Q: The target is the U6 snRNA-associated Sm-like protein LSm5 from Saccharomycetales.

Target sequence: MSLPDVLPLEVIDKTINQPVWIILQSNREFTGTLVGFDDFVNVIIDDAKEYIVNDNGENELVMEHHGRLLLSGGNINMLVPGGKKDI

Starting nanobody, numbered sequentially: QVQLVQSGGGLVQAGGSLRLSCAASVRLSSIMLIGWYRQAPGKQRELVADILFNDRTTYADSGKGRFTISRDNAKNTVYLQMNRLKPEDTAVYYCHALLSDKEGKSAWGQGTQVTVSS

The predicted pose of the binder on its target:
Amino acid sequence: MSLPDVLPLEVIDKTINQPVWIILQSNREFTGTLVGFDDFVNVIIDDAKEYIVNDNGENELVMEHHGRLLLSGGNINMLVPGGKKDI
Amino acid sequence: QVQLVQSGGGLVQAGGSLRLSCAASVRLSSIMLIGWYRQAPGKQRELVADILFNDRTTYADSGKGRFTISRDNAKNTVYLQMNRLKPEDTAVYYCHALLSDKEGKSAWGQGTQVTVSS
């Protein structure tokens, strides 16, 4: 498994129903509530906010998703339990 | 292209029970999350219950303790058992699935009317 592979699945499991910050391999990032995941770290997040990282390294909100959103594990660079504190 | 075909529903007196069915055109093992939303007239569509591929379930507060979601992998079908129905459960119920192979891809069933009379 990729960078999510360095997180024990046990740690990701404890993040279910908690805030999570997901960084894609592109310049897209998501924050939301982790609903579930599979062995390939495909994840479902609830009420996600989607950001693009601009040239200054700052997050710009581009969409608020309502309900369940699936993110493919193949696109995920990093999954951060607890969410992103400064947004 | 995933198709979700709903059945069940109809008119029932308060206190009664209904079972909704949602049959998928693919194996349920290729669906990461499948469940039910409902929409009453003039209201926003809301989650009722869903079930993950590993059988973990989530229930909205409005139906918790009265509704049970389950699946039959052999029939590629998900069920919503609704007991002790109330007039406020009256809505169109929609089956919804998120596919494990496609980011942002989902499928909706055609909707089924549930009407609970007092």

A: All structures and binding effects here are predicted from modelled interfaces, not measured.

Q: The first trial is G104P in the binder's CDR3, where the glycine makes a backbone hydrogen bond with target L70. How is it predicted to fare against the starting design?

A: It fares better and becomes the reference. Proline has no steady target contact, and binder R56 and E103 let go of target I16 and N75. However, binder S100 now meets target N42, and binder K105 meets target L70. Proline may stiffen the loop in a useful shape.

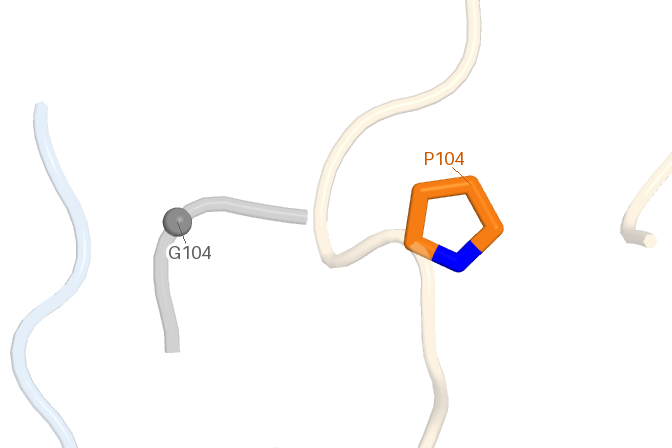
G104P with no target residue near enough to draw; close-ups show old side chains in gray, new ones in orange and target residues in blue. Here and below, any dashes link polar atoms that lie close in one sampled model; some don't hold up in repeat predictions, and the text doesn't count them.

Q: Next is L33F in CDR1, where the leucine rests against target I44 and R68. How's predicted binding affected?

A: Very negatively, and the reference stays. The model finds no reliable way to place the binder. The rigid ring may fit poorly in these surroundings, but there are no contacts to confirm that.

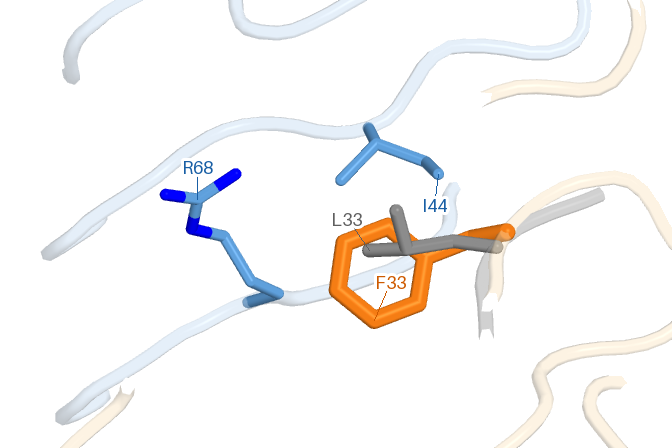
L33F with target I44 and R68.

Q: L98F and S100T come together in CDR3. L98 lies against target I44, R68 and L70, and S100 against target N42. Does the variant show enhanced predicted affinity?

A: No, diminished, so it is dropped. F98 keeps the leucine's partners and T100 hydrogen-bonds to target D38, but the binder shifts. Its F53 leaves target F37 and D38, and its M32 leaves target L70. The shift may cost more than it gains, though neither mutation can be blamed alone.

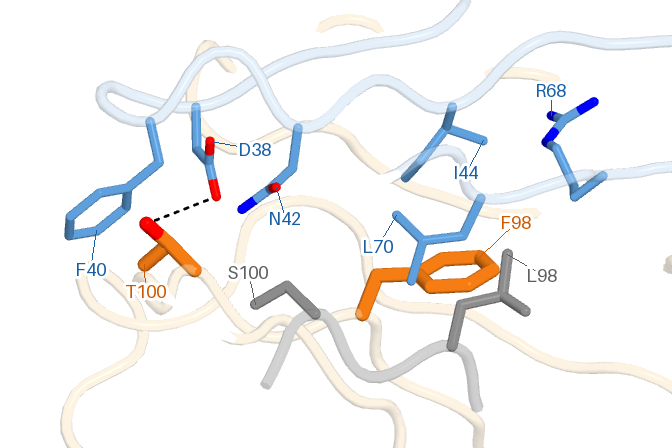
L98F and S100T with target D38, F40, N42, I44, R68 and L70.

Q: M32L changes a CDR1 methionine that nestles among target F37, D38, N42, I44 and L70. Is it predicted to bind worse than the reference?

A: Yes, far worse, with no dependable pose. Leucine is also hydrophobic, but it is shorter and branched, so this site may need methionine's slender, flexible reach.

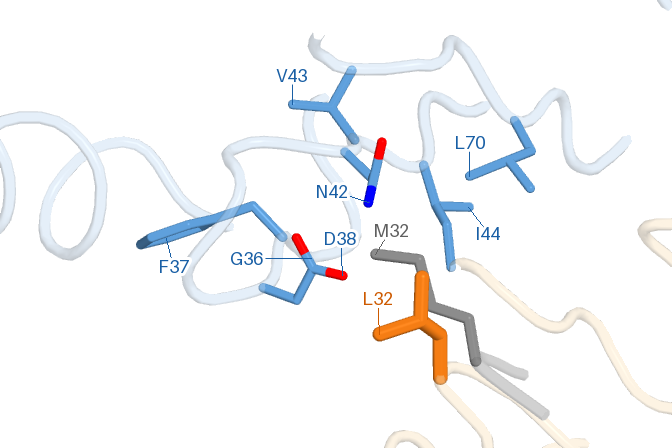
M32L with target F37, D38, N42, I44 and L70.

Q: In CDR2, D50 forms a salt bridge with target R68. How does D50N alter predicted recognition?

A: Recognition worsens greatly, and the model cannot settle on a complex. Asparagine has nearly the shape of aspartate without its charge, which suggests that the charge pairing with the arginine is what matters.

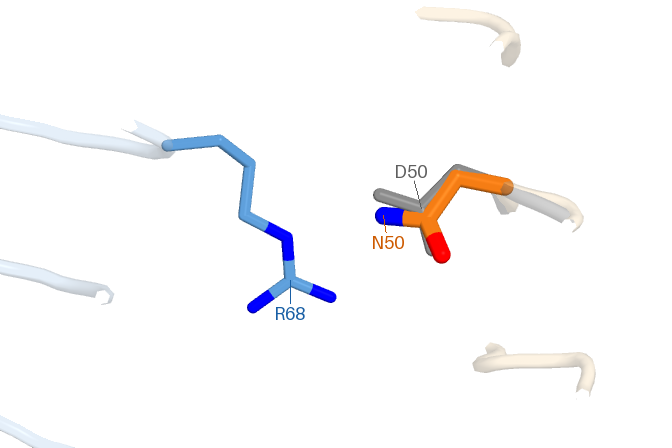
D50N, laid onto the reference pose, with target R68.

Q: M32N puts a polar residue where methionine contacts target F37, D38, N42, I44 and L70. How does it compare with the reference in the predictions?

A: It fares worse. Asparagine hydrogen-bonds to target D38 and touches L70, but gives up F37, N42 and I44. Binder T58 also loses its hydrogen bond to target R68. New contacts from binder R56 and S100 apparently cannot make up for the lost packing.

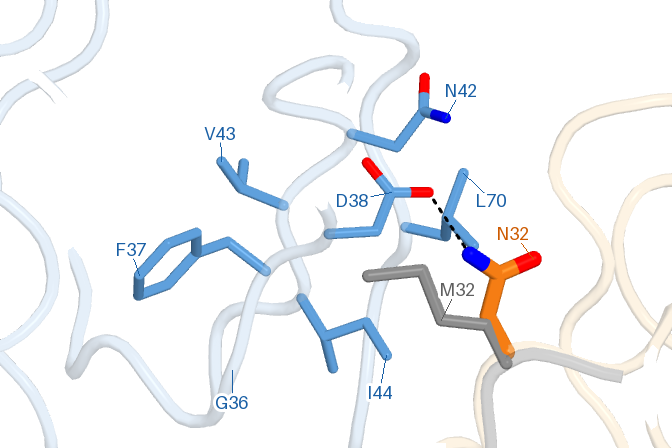
M32N with target F37, D38, N42, I44 and L70.

Q: L52 in CDR2 only grazes target V35, G36 and I44. What does L52P do to predicted binding?

A: It harms it severely, leaving no trustworthy pose. Such light contacts hardly explain that. Proline restricts the backbone and lacks an amide hydrogen, so it may distort CDR2 close to the binder's D50.

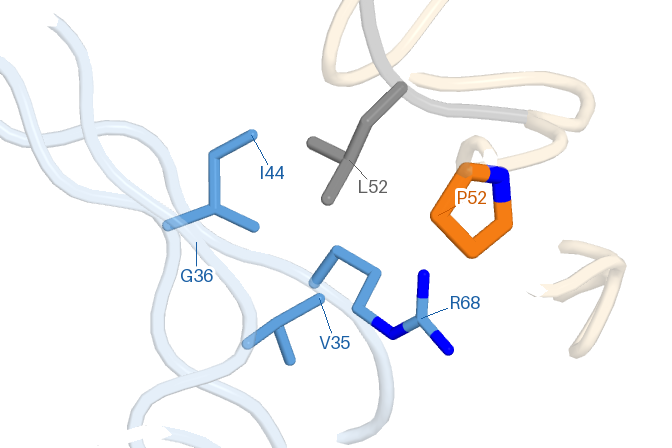
L52P with target V35, G36, I44 and R68.

Q: The next trial combines D50Y, F53Y and L98G. D50 pairs with target R68, F53 leans on target F37 and D38, and L98 covers target I44, R68 and L70. Is predicted affinity enhanced?

A: No, it is greatly diminished, and the binder has no convincing placement. Losing the charge at 50 could be enough, given D50N, and glycine also strips away a hydrophobic side chain. The individual effects can't be separated.

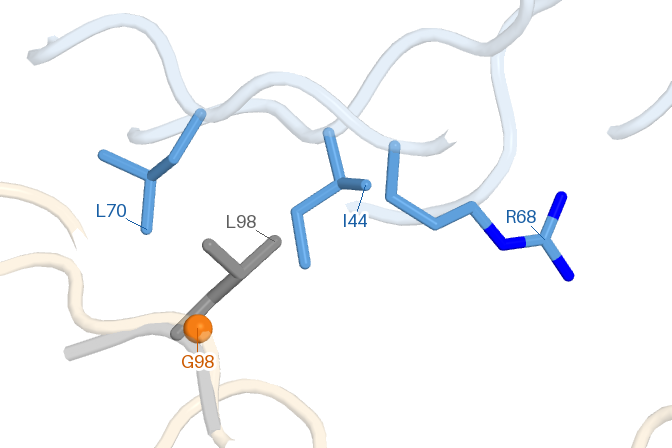
L98G, laid onto the reference pose, with target I44, R68 and L70.

Q: L98I swaps the leucine against target I44, R68 and L70 for its isomer. Is that expected to bind worse?

A: Yes, it is worse. Isoleucine keeps only target L70, a residue that binder M32 and K105 now lose. Branching next to the backbone probably leaves it the wrong shape to reach target I44 and R68.

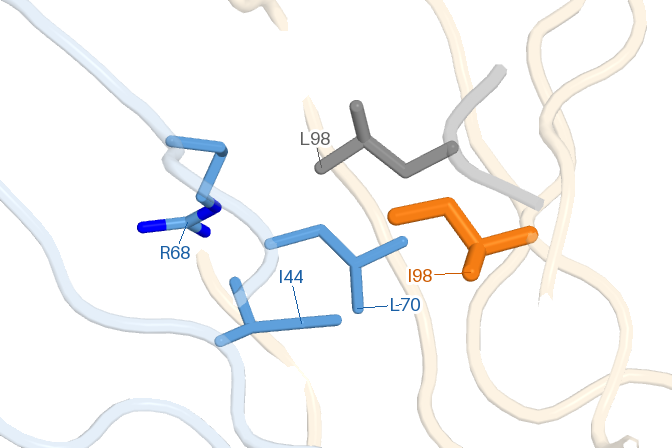
L98I with target I44, R68 and L70.

Q: Now L98F is paired with L99I. L98 sits on target I44, R68 and L70, while L99 just brushes L70. How does modelled recognition change?

A: It improves, and this is the new reference. F98 retains the leucine's partners, and I99 makes no lasting contact. Binder S100 moves from target N42 to hydrogen-bond with D38, and the backbone of binder D101 bonds to N42. Binder F53 loses its packing. Since L98F lost ground alongside S100T, the ring's value may depend on the rest of the loop.

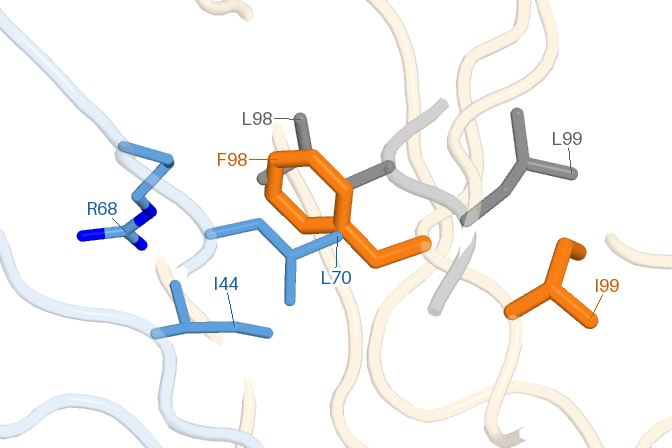
L98F and L99I with target I44, R68 and L70.

Q: F53 in CDR2 now makes only a glancing contact with target F37. How does F53N fare in the predictions?

A: It fares better and is carried forward. The asparagine has no consistent target contact, so contacts don't explain the gain. A small polar residue may simply suit a position where the ring was burying little.

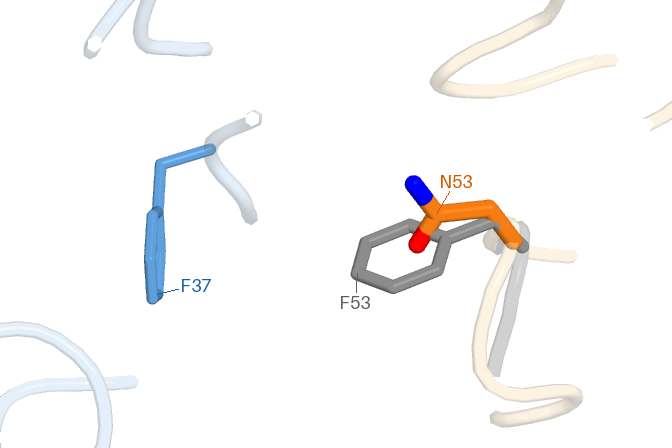
F53N with target F37.

Q: L33Q, F98L and S100K arrive together. L33 contacts target I44 and R68, F98 contacts those and L70, and S100 hydrogen-bonds to target D38. How's predicted binding affected?

A: Very negatively, with no credible pose. Lysine might seem a natural partner for target D38, but it is much longer than serine, and the other mutations reduce hydrophobic cover over target I44. Any of them could be responsible.

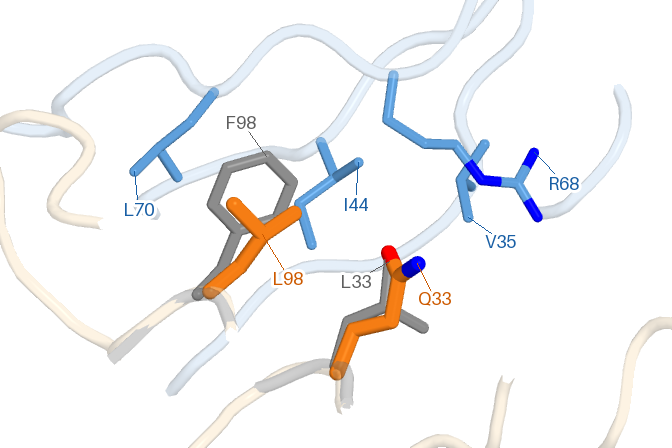
F98L and L33Q, laid onto the reference pose, with target V35, I44, R68 and L70.

Q: M32T shortens the side chain lying among target F37, D38, N42, I44 and L70. Is affinity predicted to rise?

A: No, it falls sharply. Threonine reaches only target F37 and I44, and binder L33 and T58 both lose target R68. Like leucine and asparagine, it seems unable to fill the space that methionine does.

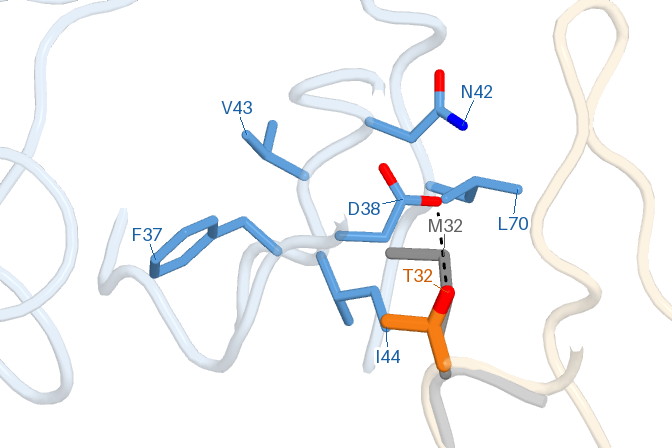
M32T with target F37, D38, N42, I44 and L70.

Q: The next trial has L33Y, L52F and K105T. L33 touches target I44 and R68, L52 now rests on target V35, and K105 in CDR3 skims target L70. Is predicted binding worse?

A: No, it is better, and this becomes the reference. Y33 keeps the leucine's partners, F52 spreads over target V35, G36 and I44, and T105 stays peripheral. Binder R56 gains a hydrogen bond to the target's V35 backbone, while binder M32 loses target L70. Broader packing plausibly helps, though this trial can't divide the credit. A ring evidently can fit at 33, so size alone doesn't explain L33F.

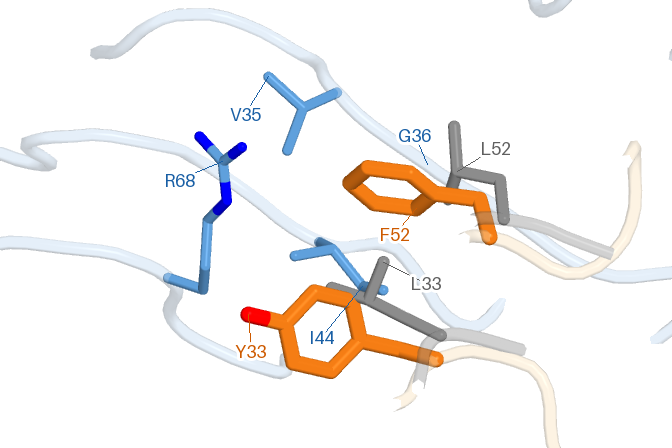
L52F and L33Y with target V35, G36, I44 and R68.

Q: How does F52D, replacing the ring on target V35, G36 and I44, alter predicted recognition?

A: Recognition worsens drastically, and no pose stands out as reliable. Aspartate probably pays to shed water against this nonpolar patch while offering little packing in return.

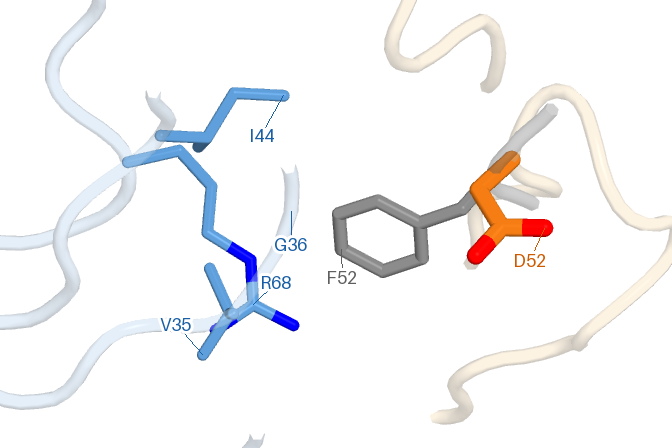
F52D, laid onto the reference pose, with target V35, G36, I44 and R68.

Q: T105 is in only slight contact with target L70. How does T105P compare with the reference in the model?

A: It fares far worse. Proline does settle against target L70, and binder S100 bonds to target N42. But S100 loses its packing on target D38, binder D101 its backbone bond to N42, and binder K102 its contact with target F40. A second proline beside P104 likely forces CDR3 into a less suitable shape.

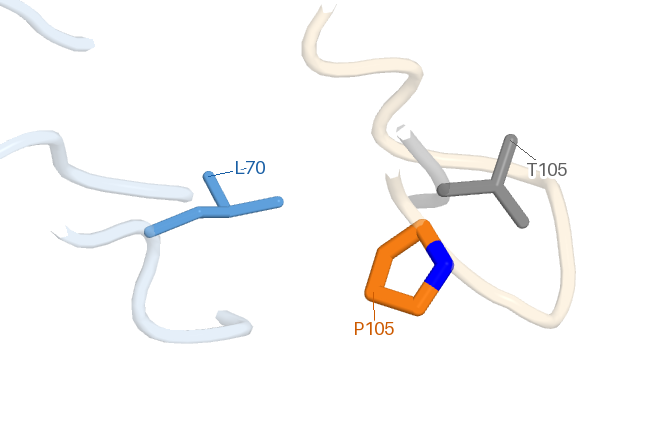
T105P with target L70.

Q: F52L, R56D and T58S all lie in CDR2. F52 covers target V35, G36 and I44, R56 bonds to the V35 backbone, and T58 bonds to target R68. What is the predicted effect on binding?

A: Strongly negative, and the binder shifts. L52 touches target V35 and R68, while S58 only grazes G67 and R68. D56 gains a salt bridge and a backbone hydrogen bond with target R68, but sits near the like-charged target D46. Repulsion and the lost contacts may outweigh the new pairing.

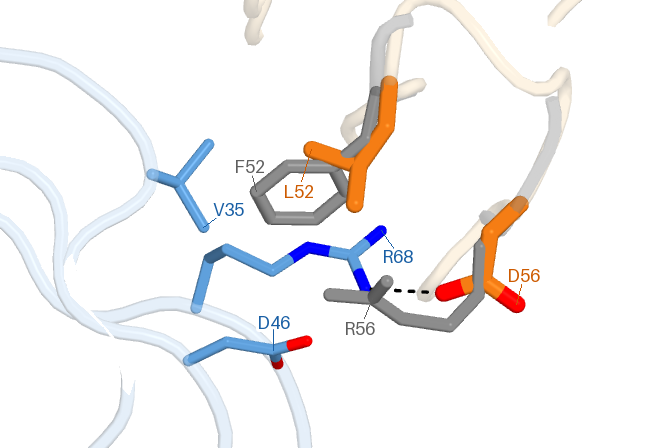
F52L and R56D, with the reference laid onto the new pose, beside target V35, D46 and R68.

Q: Does F52L alone, again replacing the ring on target V35, G36 and I44, enhance predicted affinity?

A: No, it is diminished. Leucine holds only target V35, and binder R56 loses its bond to that residue's backbone. This isolates a benefit from phenylalanine, probably its wider reach. The drop is milder than in the previous trial, suggesting that R56D, T58S or both added harm there.

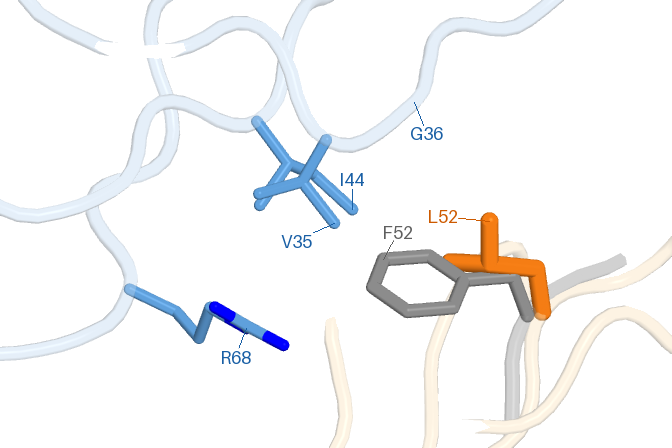
F52L with target V35, G36, I44 and R68.

Q: F98V puts a smaller residue where the ring meets target I44, R68 and L70. Is it predicted to bind worse?

A: Yes, it is worse. Valine retains only target L70, as isoleucine did, and a new contact between binder R56 and target I16 doesn't compensate. Side chains that branch next to the backbone seem to fall short here.

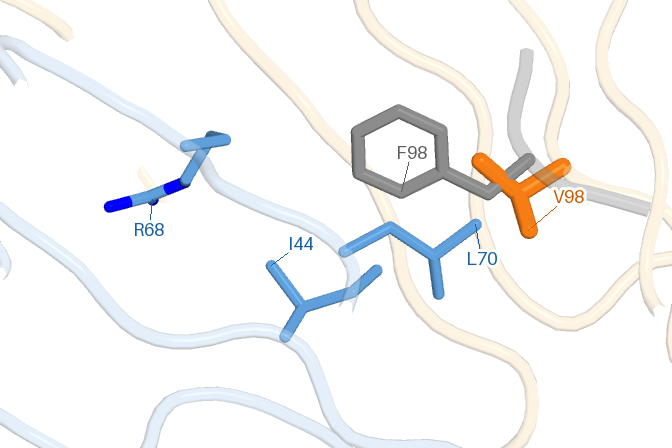
F98V with target I44, R68 and L70.

Q: Which design is best overall?

A: The reference carrying L33Y, L52F, F53N, L98F, L99I, G104P and K105T. It is predicted to bind far better than the start, with a confidently modelled interface.

Final sequence: QVQLVQSGGGLVQAGGSLRLSCAASVRLSSIMYIGWYRQAPGKQRELVADIFNNDRTTYADSGKGRFTISRDNAKNTVYLQMNRLKPEDTAVYYCHAFISDKEPTSAWGQGTQVTVSS

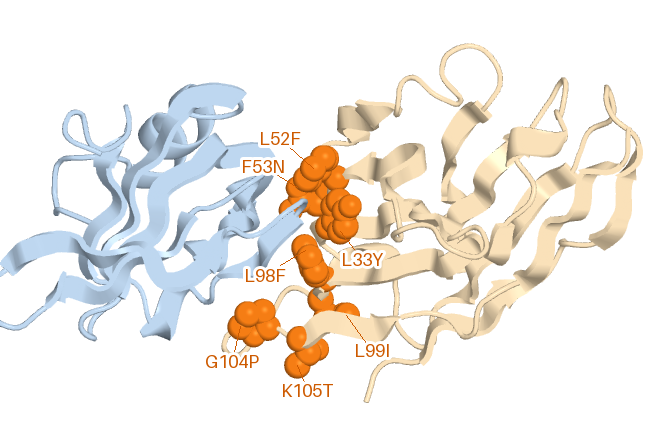
The final complex, with the target in pale blue, the binder in pale orange and the side chains that differ from the start as orange spheres.

Q: What does this target want from a binder?

A: The predictions favor broad hydrophobic cover of the strands around target I44. On the binder, that means flexible methionine at 32 against target F37, D38, N42 and I44, phenylalanine at 52 across V35, G36 and I44, and phenylalanine at 98 over I44, R68 and L70. Tyrosine at 33 joins this cluster, though it was never tested alone.

They also favor a negative charge at binder 50 for target R68, which binder T58 hydrogen-bonds as well. In the final model, binder N53 and R56 bond to the target backbone at F37 and V35. In CDR3, S100 bonds to target D38 and the D101 backbone to N42, K102 rests on F40, and P104 now lies against N42, L70 and S72.

The changes to avoid, by these predictions, are removing the charge at 50, shortening 32, putting valine or isoleucine at 98, placing aspartate at 52, and introducing proline at 52 or 105. Position 33 calls for care, since phenylalanine alone fared poorly there.